# Nanobody design review: L-dopachrome isomerase

The target is L-dopachrome isomerase from Diversispora epigaea.

Target sequence: MPVIEVKTNVKVQNHHEFLTELSTLIADLLDRTVAVTWASLEDCKSLYFASNNDPAYIVRVKSVFTIDLEHNKETSKKLSEFFYNKLGAPNDRGIIFFADPGKENCGWNGTTLVALDV

Starting nanobody, numbered sequentially along the chain: QVQLVESGGGLAKPGGSLRLSCVATGTTSNKLPEGWYRQAPGKDRELVAEIGSRGSTKYADSVKGRFTISRDDAKNAVYLQMSDLKSEDTAVYYCNIEGVRVSKGRVYFEYYWGQGTRVTVSS

The predicted pose of the binder on its target:
């Protein structure tokens, strides 16, 4: 169940198109299905890096699968390409945080991902 | 409906090898990672290994370098090759498939489990 959250100071004209493409990309990169992928976008906010508001982004990626140094390098590369193309933000004006919270630390449907015995 | 049948468990000596098999019948509309879990007496069930539809793998630290997960999509099968077995590997091993069903715009996230296959490692 991948989660990607994007904060940017770039106004995105079509949020639906952006989130559709982002959801497909992150699900593929993390070897998960888009059917249980979460994606959010916050644009039009004051976001500074290096004391200016040139195009930039702060991104958080959470998944219980394919989060490690080798995978994170590839995911960072592909996401940075996507954000450059969609936001015009240079790679060095974006930061991406990766986390594997563990299934026991993910709540869904009133329980955790570990406790789903069906 | 999905049914899972594990096989390949048994008795092994330390340093030995076993190959577990899990065959699934039925289908899901979404392909999620397939995995192996184990439960030792008096302990909680723990992850051993997971494999994604594109072949990405994840291993528990305790089995890295000794166990290998693989899949054969044509046979709807997932395998666990266990090598350099240790007494702490003694457990009942379960395979699972994560199912995703969408009905009337709602997502149902379900796990399917087999009956388990016992692995005993003793000197």
């Amino acid at each position: 169940m991948p989660v990607i959250e994007v904060k940017t100071n770039v106004k995105v004209q079509n949020h639906h198109e952006f989130l559709t493409e982002l959801s497909t990309l992150i699900a593929d990169l993390l070897d998960r299905t888009v059917a249980v992928t979460w994606a959010s976008l916050e644009d039009c906010k004051s976001l500074y890096f290096a004391s200016n508001n040139d195009p930039a982004y702060i991104v958080r990626v959470k998944s219980v699968f394919t989060i490690d140094l080798e995978h994170n390098k590839e995911t960072s590369k592909k996401l940075s390409e996507f954000f450059y193309n969609k936001l015009g933000a240079p790679n060095d004006r974006g930061i991406i945080f990766f986390a594997d919270p563990g299934k026991e630390n993910c709540g869904w449907n009133g329980t955790t991902l570990v406790a789903l015995d069906v | 409906q999905v049914q899972l049948v594990e096989s390949g468990g048994g008795l092994a000596k330390p340093g030995g090898s076993l190959r577990l098999s899990c065959v699934a019948t039925g289908t899901t509309s979404n392909k999620l990672p397939e995995g192996w879990y184990r439960q030792a007496p008096g302990k909680d069930r723990e992850l051993v290994a997971e494999i994604g539809s594109r072949g990405s793998t994840k291993y528990a630290d305790s089995v890295k370098g000794r166990f290998t997960i693989s899949r054969d999509d044509a046979k709807n099968a997932v395998y666990l090759q266990m090598s350099d077995l240790k007494s702490e590997d003694t457990a009942v091993y379960y395979c699972n498939i994560e199912g995703v069903r969408v009905s009337k715009g709602r997502v149902y996230f379900e796990y399917y489990w087999g009956q388990g296959t016992r692995v005993t490692v003793s000197s």

All structures and binding outcomes here are computed predictions, not measurements.

Round 1. We evaluate Y111Q in CDR3, and this binder is predicted to bind about as strongly as the baseline, which is the starting design. Binder Tyr111 rests on target Leu116, whereas glutamine hydrogen-bonds to that residue's backbone and lies against Asp117. Binder Glu98 also ends up near the like-charged Asp117, and Arg54 loses its salt bridge to target Asp31. Gains and losses may cancel, and the swap is not kept.

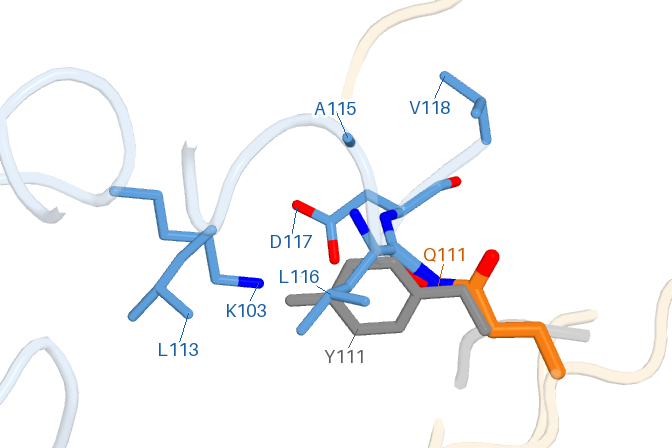
Y111Q near target Ala115, Leu116 and Asp117, with the old side chain in gray, the new one in orange and target residues in blue. Here and below, any dashes link polar atoms that lie close in one sampled model; a bond that most other predictions lack is treated as absent in the text.

Round 2. In our computational screen, G52I in CDR2 with V100F in CDR3 is predicted to weaken binding sharply. Binder Gly52 only grazes target Asp31 and Phe65, while binder Val100 lightly touches target Thr33, Ala35 and Val36. Both swaps add bulk, and the variant has no reliable bound arrangement. Light contact need not mean spare room, though either swap could be responsible. Neither is kept.

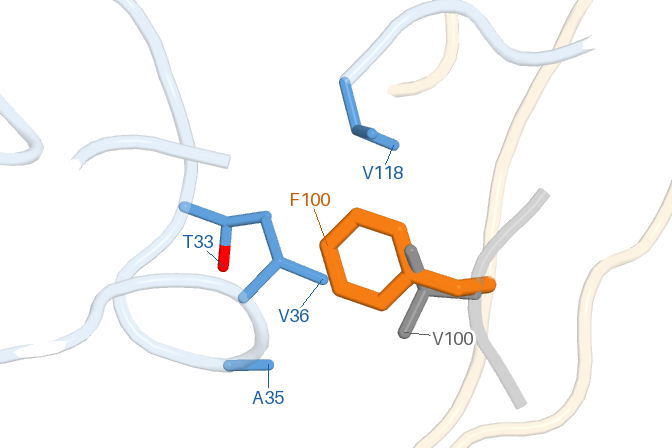
V100F beside target Thr33, Ala35, Val36 and Val118.

Round 3. The L32Y and S56E variant is a drop, with far worse predicted binding. In CDR1, Leu32 just brushes target Thr33 and Val36. In CDR2, Ser56 hydrogen-bonds to target Asp31 through both backbone and side chain, and sits against Phe65. The variant cannot be placed with confidence. Glutamate would bring a negative charge next to Asp31, a plausible penalty, but the larger ring at binder position 32 may also matter.

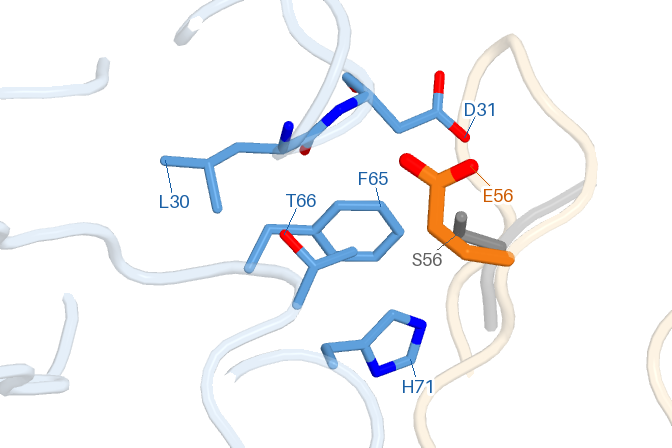
S56E near target Asp31, Phe65 and Thr66, with the variant laid onto the earlier design's pose.

Round 4. We evaluate G55S with S56R, both in CDR2, and this binder is expected to bind far more weakly than the baseline. Binder Gly55 skims target Asp31, next to the hydrogen bonds made by Ser56. Arginine offers a complementary charge, yet no dependable complex emerges. The loop may need a compact residue at 56, or the backbone freedom of glycine at 55. Both original residues stay.

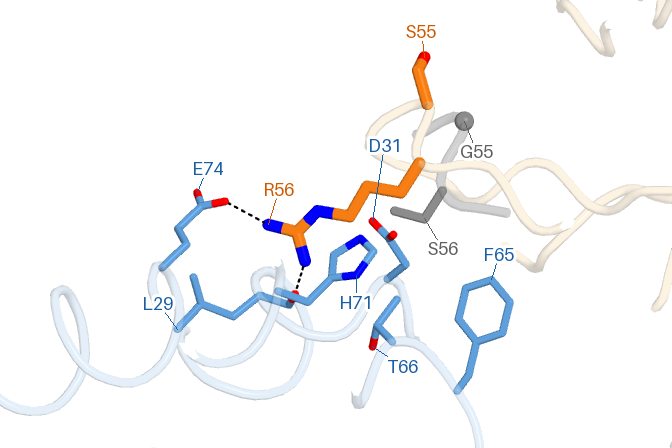
S56R and G55S near target Asp31, Phe65, Thr66 and His71.

Round 5. The CDR2 pair G52D and K58R is predicted to weaken binding greatly and is discarded. Binder Lys58 hydrogen-bonds to the backbone of target Val64, lies along Phe65 and forms a salt bridge with Asp100. Arginine retains the charge but has a broader tip, while aspartate at 52 puts an acid close to target Asp31. Repulsion there is a reasonable suspect, although the variant's placement is too uncertain to confirm it.

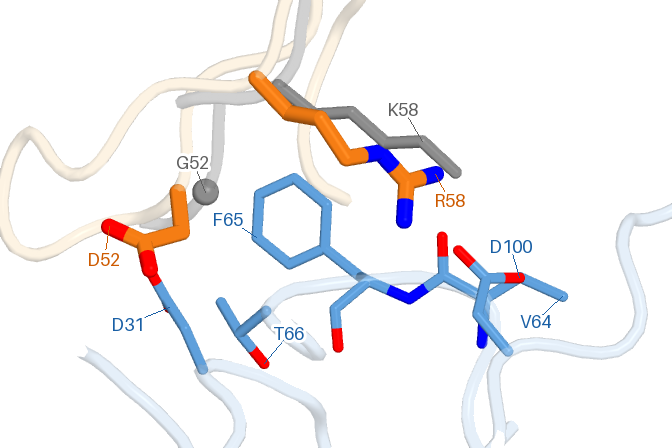
K58R and G52D near target Asp31, Val64, Phe65 and Asp100, with the variant laid onto the earlier design's pose.

Round 6. The P33I and F109L variant is a keeper, with better predicted binding, and becomes the baseline. In CDR1, Ile33 sits against target Arg32 and Phe65, as proline did. In CDR3, Leu109 retains phenylalanine's contact with target Trp108 but gives up Leu116. Binder Tyr111 now meets target Ala115, while Glu50 loses its packing on target Phe65 and Arg54 its packing on Asp28. Branched aliphatic side chains may fit these surfaces better than rings, but this round cannot divide the credit.

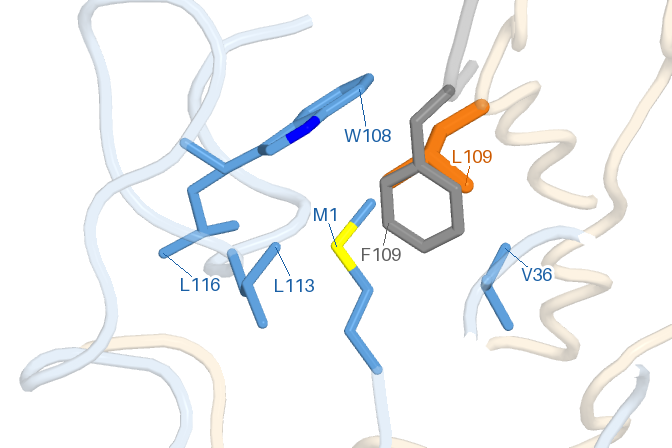
F109L among target Met1, Val36, Trp108, Leu113 and Leu116.

Round 7. We evaluate G52D with R54K in CDR2, and modelled binding is far weaker than the baseline's. Binder Arg54 forms salt bridges with target Asp28 and Asp31 and hydrogen-bonds to the backbone of Ala27 and Arg32. Lysine preserves the charge with less hydrogen-bonding capacity. The variant finds no convincing pose and is set aside. Its shared feature with round 5 is aspartate at 52, which adds to the suspicion of that swap without isolating it.

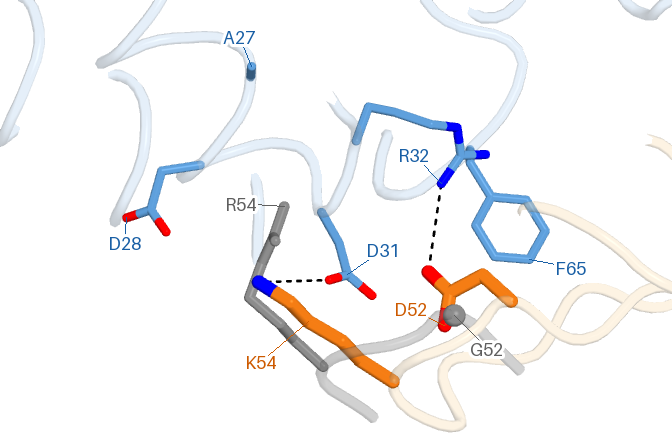
R54K and G52D near target Ala27, Asp28, Asp31, Arg32 and Phe65.

Round 8. In the screen, the CDR3 reversion L109F is predicted to weaken binding. Binder Leu109 rests on target Trp108, and phenylalanine extends that contact to Met1, Val36 and Leu116. Touching more of the target does not help here, and the contacts alone do not explain why. Since Ile33 is present in both designs, the comparison does show that leucine is favored over phenylalanine in this setting, and it stays.

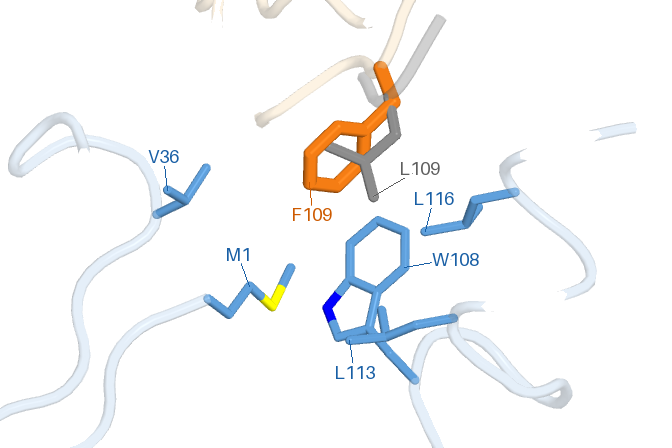
L109F among target Met1, Val36, Trp108, Leu113 and Leu116.

Round 9. The L109Y variant is a drop, computed to bind the target worse. Tyrosine reaches target Met1 and Val36 as well as Trp108, and the binder's framework Tyr37 gains a hydrogen bond to target Lys103. As with phenylalanine, the broader contact brings no advantage. A flat, rigid ring may suit this hydrophobic patch less well than leucine's branched shape.

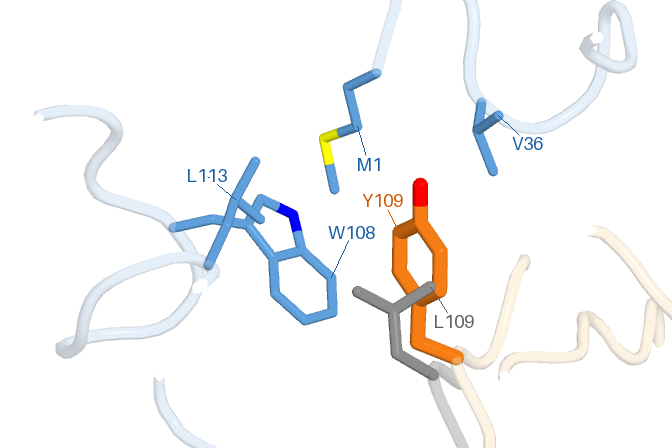
L109Y beside target Met1, Val36, Trp108 and Leu113.

Round 10. We evaluate G52P with S53H in CDR2, and this binder is predicted to bind much more weakly than the baseline. Binder Ser53 hydrogen-bonds to target Asp31 through its backbone and its hydroxyl. Histidine replaces that hydroxyl with a ring, while proline restricts the backbone at the neighboring Gly52. Either could disturb the loop's approach to Asp31, but there is no trustworthy complex to inspect. The baseline stands.

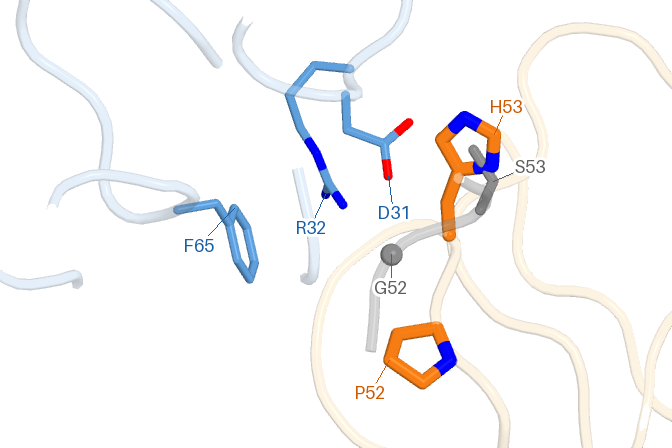
S53H and G52P near target Asp31, Arg32 and Phe65.

Round 11. R54Y in CDR2 with Y111G in CDR3 is predicted to weaken binding severely and is not kept. Tyrosine at 54 removes the positive charge that pairs with target Asp28 and Asp31. Glycine at 111 removes the ring that rests on target Ala115. The binding mode becomes uncertain, and with separate parts of the interface altered, neither swap can take the blame alone.

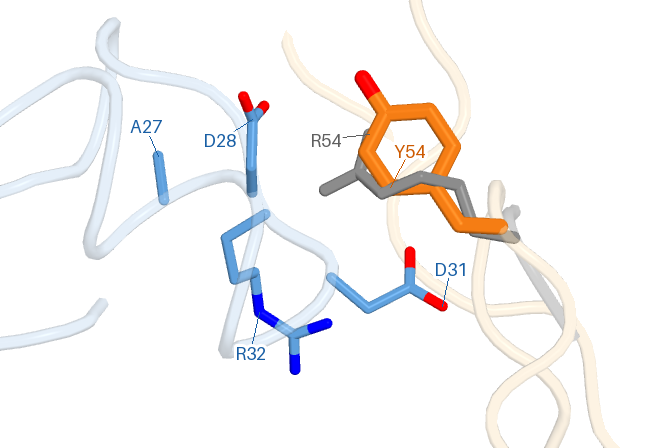
R54Y near target Ala27, Asp28, Asp31 and Arg32.

Round 12. The L109P variant is a drop, with worse modelled binding. Proline still touches target Trp108 and adds Val36. Elsewhere, binder Tyr37 gains a hydrogen bond to target Lys103, and Arg54 packs against target Asp28 and bonds to its backbone. These gains do not account for the result. Proline's shorter reach or its constraint on the CDR3 backbone may outweigh them.

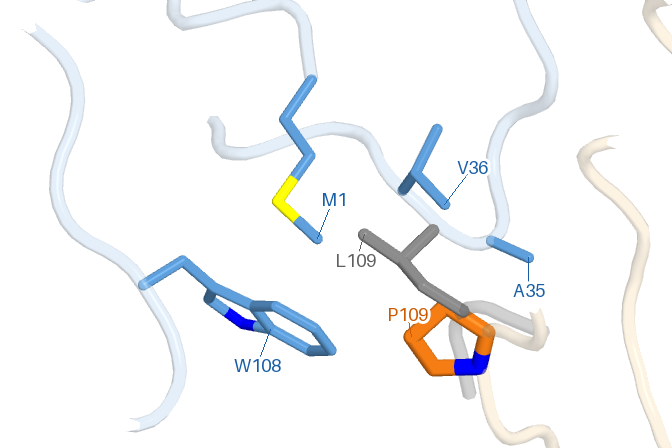
L109P near target Met1, Ala35, Val36 and Trp108, with the old binder laid onto the new pose.

Round 13. We evaluate L109N, and this binder is expected to bind far more weakly than the baseline. Asparagine is close to leucine in size but presents a polar amide where leucine meets target Trp108. No credible pose remains. Phenylalanine, tyrosine and proline all keep that contact and cost less, which suggests that a nonpolar surface is the main requirement and shape a secondary one. Leu109 stays.

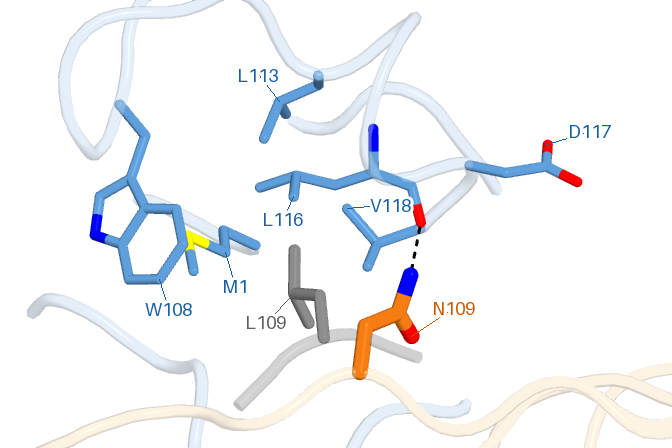
L109N near target Met1, Trp108, Leu113 and Leu116.

Round 14. Our screen predicts that E50P in CDR2 with V107I in CDR3 weakens binding sharply. Binder Glu50 forms a salt bridge with target Lys103, and Val107 lightly touches target Ala35, Val36 and Trp108. Proline removes the charge and a backbone hydrogen-bond donor, whereas isoleucine adds only a methyl group. That makes proline the likelier cause, but the variant has no settled placement and the swaps are not separated. Neither is kept.

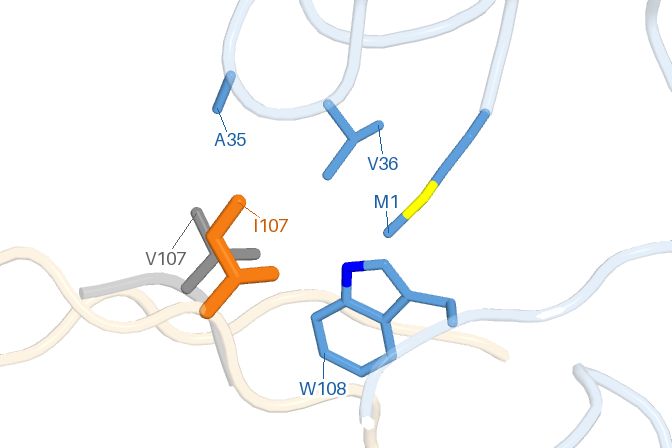
V107I beside target Met1, Ala35, Val36 and Trp108.

Round 15. The S56G and Y111M variant is a drop, predicted to bind far worse. Glycine strips CDR2 of the Ser56 hydroxyl that bonds to target Asp31, along with the side chain lying against Phe65. Methionine puts a flexible chain where the Tyr111 ring meets target Ala115. The complex is no longer confidently modelled. Position 111 tolerates glutamine in round 1, on an earlier baseline, so suspicion leans toward the loss of serine.

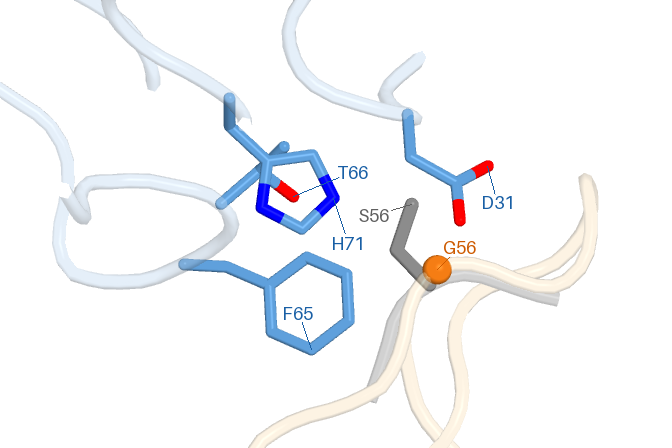
S56G near target Asp31, Phe65, Thr66 and His71.

Round 16. We evaluate S53K with R54K in CDR2. This binder is predicted to bind more strongly than the baseline and replaces it. Lys53 keeps the backbone hydrogen bond to target Asp31 but loses serine's side-chain bond. Lys54 retains the salt bridge to the target's helical Asp28 and bonds to its backbone, giving up arginine's bonds to Ala27 and Arg32 and its salt bridge to Asp31. It still packs on Asp31 and holds it by a backbone hydrogen bond. At target Lys103, binder Tyr37 gains a hydrogen bond and Glu98 loses a salt bridge. Extra positive charge near the target's aspartates may help, though neither swap is isolated. Lys54 is evidently acceptable here, which further implicates G52D in round 7.

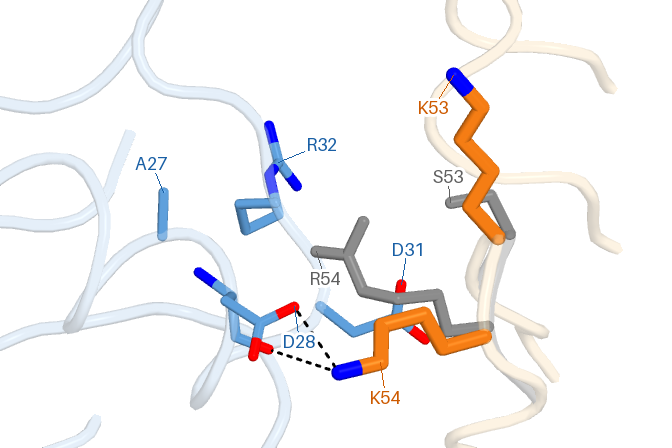
R54K and S53K near target Ala27, Asp28, Asp31 and Arg32.

Round 17. I33W in CDR1 with L109Y in CDR3 is predicted to weaken binding greatly and is discarded. Binder Ile33 fits against target Arg32 and Phe65, and Leu109 now rests on both Met1 and Trp108. With large rings at both positions, the binder has no reliable pose. L109Y alone costs less in round 9, so crowding by tryptophan probably contributes, although the baseline has since changed.

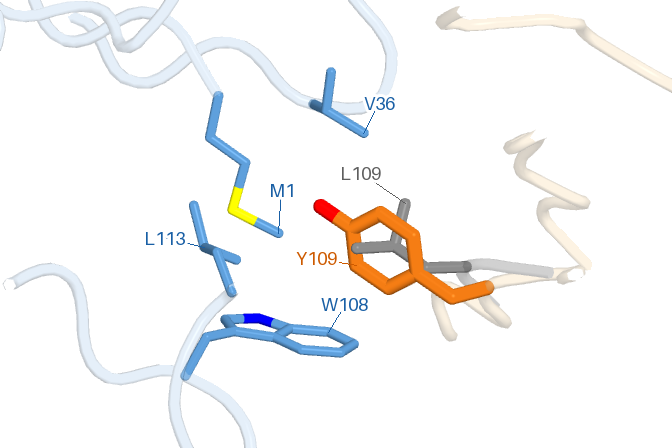
L109Y beside target Met1, Val36, Trp108 and Leu113.

Round 18. The L32Q variant is a keeper, with better predicted binding, and becomes the baseline. In CDR1, glutamine rests on target Thr33 just as leucine does, with no new hydrogen bond to the target. The difference appears in CDR3, where binder Val100 now packs against target Thr33 and Val36. The gain belongs to this single swap, but it may be indirect, with a flexible, unbranched side chain letting the neighboring loop settle closer.

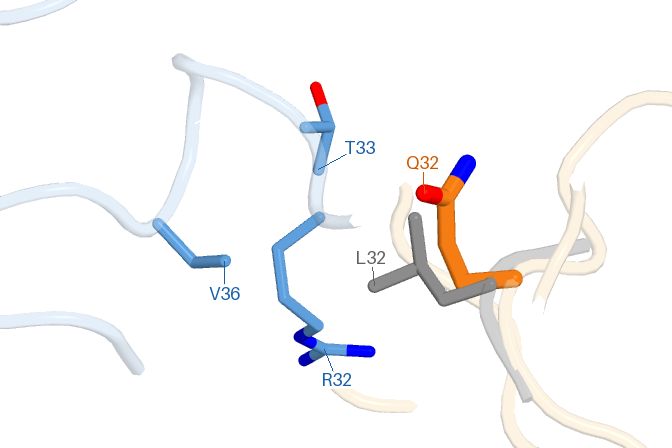
L32Q beside target Arg32, Thr33 and Val36.

The best design overall carries L32Q, P33I, S53K, R54K and F109L. It has a confidently modelled interface and is predicted to bind far better than the starting nanobody.

Final sequence: QVQLVESGGGLAKPGGSLRLSCVATGTTSNKQIEGWYRQAPGKDRELVAEIGKKGSTKYADSVKGRFTISRDDAKNAVYLQMSDLKSEDTAVYYCNIEGVRVSKGRVYLEYYWGQGTRVTVSS

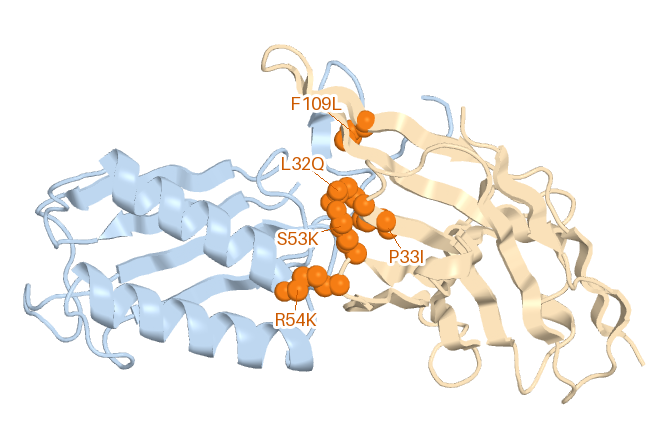
The final complex, with the target in pale blue, the binder in pale orange and side chains that differ from the start as orange spheres.

Against this mostly loop-built site, the predictions favor a positively charged CDR2 facing target Asp28 and Asp31. Lysines at binder positions 53 and 54 work as a pair, with the backbone from 53 to 56 and the Ser56 hydroxyl holding Asp31. Gly52 and Ser56 are best preserved: every variant changing either has far worse predicted binding, although each also carries a second swap. The best design retains further charge pairs, with binder Lys58 meeting target Asp100, Glu50 meeting Lys103 and Glu98 meeting Arg32. Framework Tyr37 also hydrogen-bonds to target Lys103.

For packing, the predictions favor moderately sized aliphatic side chains. The clearest case is binder Leu109 against target Trp108 and Met1, supported by Val107 on Trp108. Binder Ile33 covers target Arg32 and Phe65, while Gln32 and Val100 meet target Thr33, with Val100 also reaching Val36. Binder Tyr111 lies on target Ala115 and Val118, though glutamine does about as well there in the starting design.

At binder position 109, the predictions argue against aromatic rings, proline and especially polar asparagine. On weaker evidence from paired swaps, they also discourage acids near target Asp31, proline in CDR2 and large rings at binder positions 32, 33 and 100.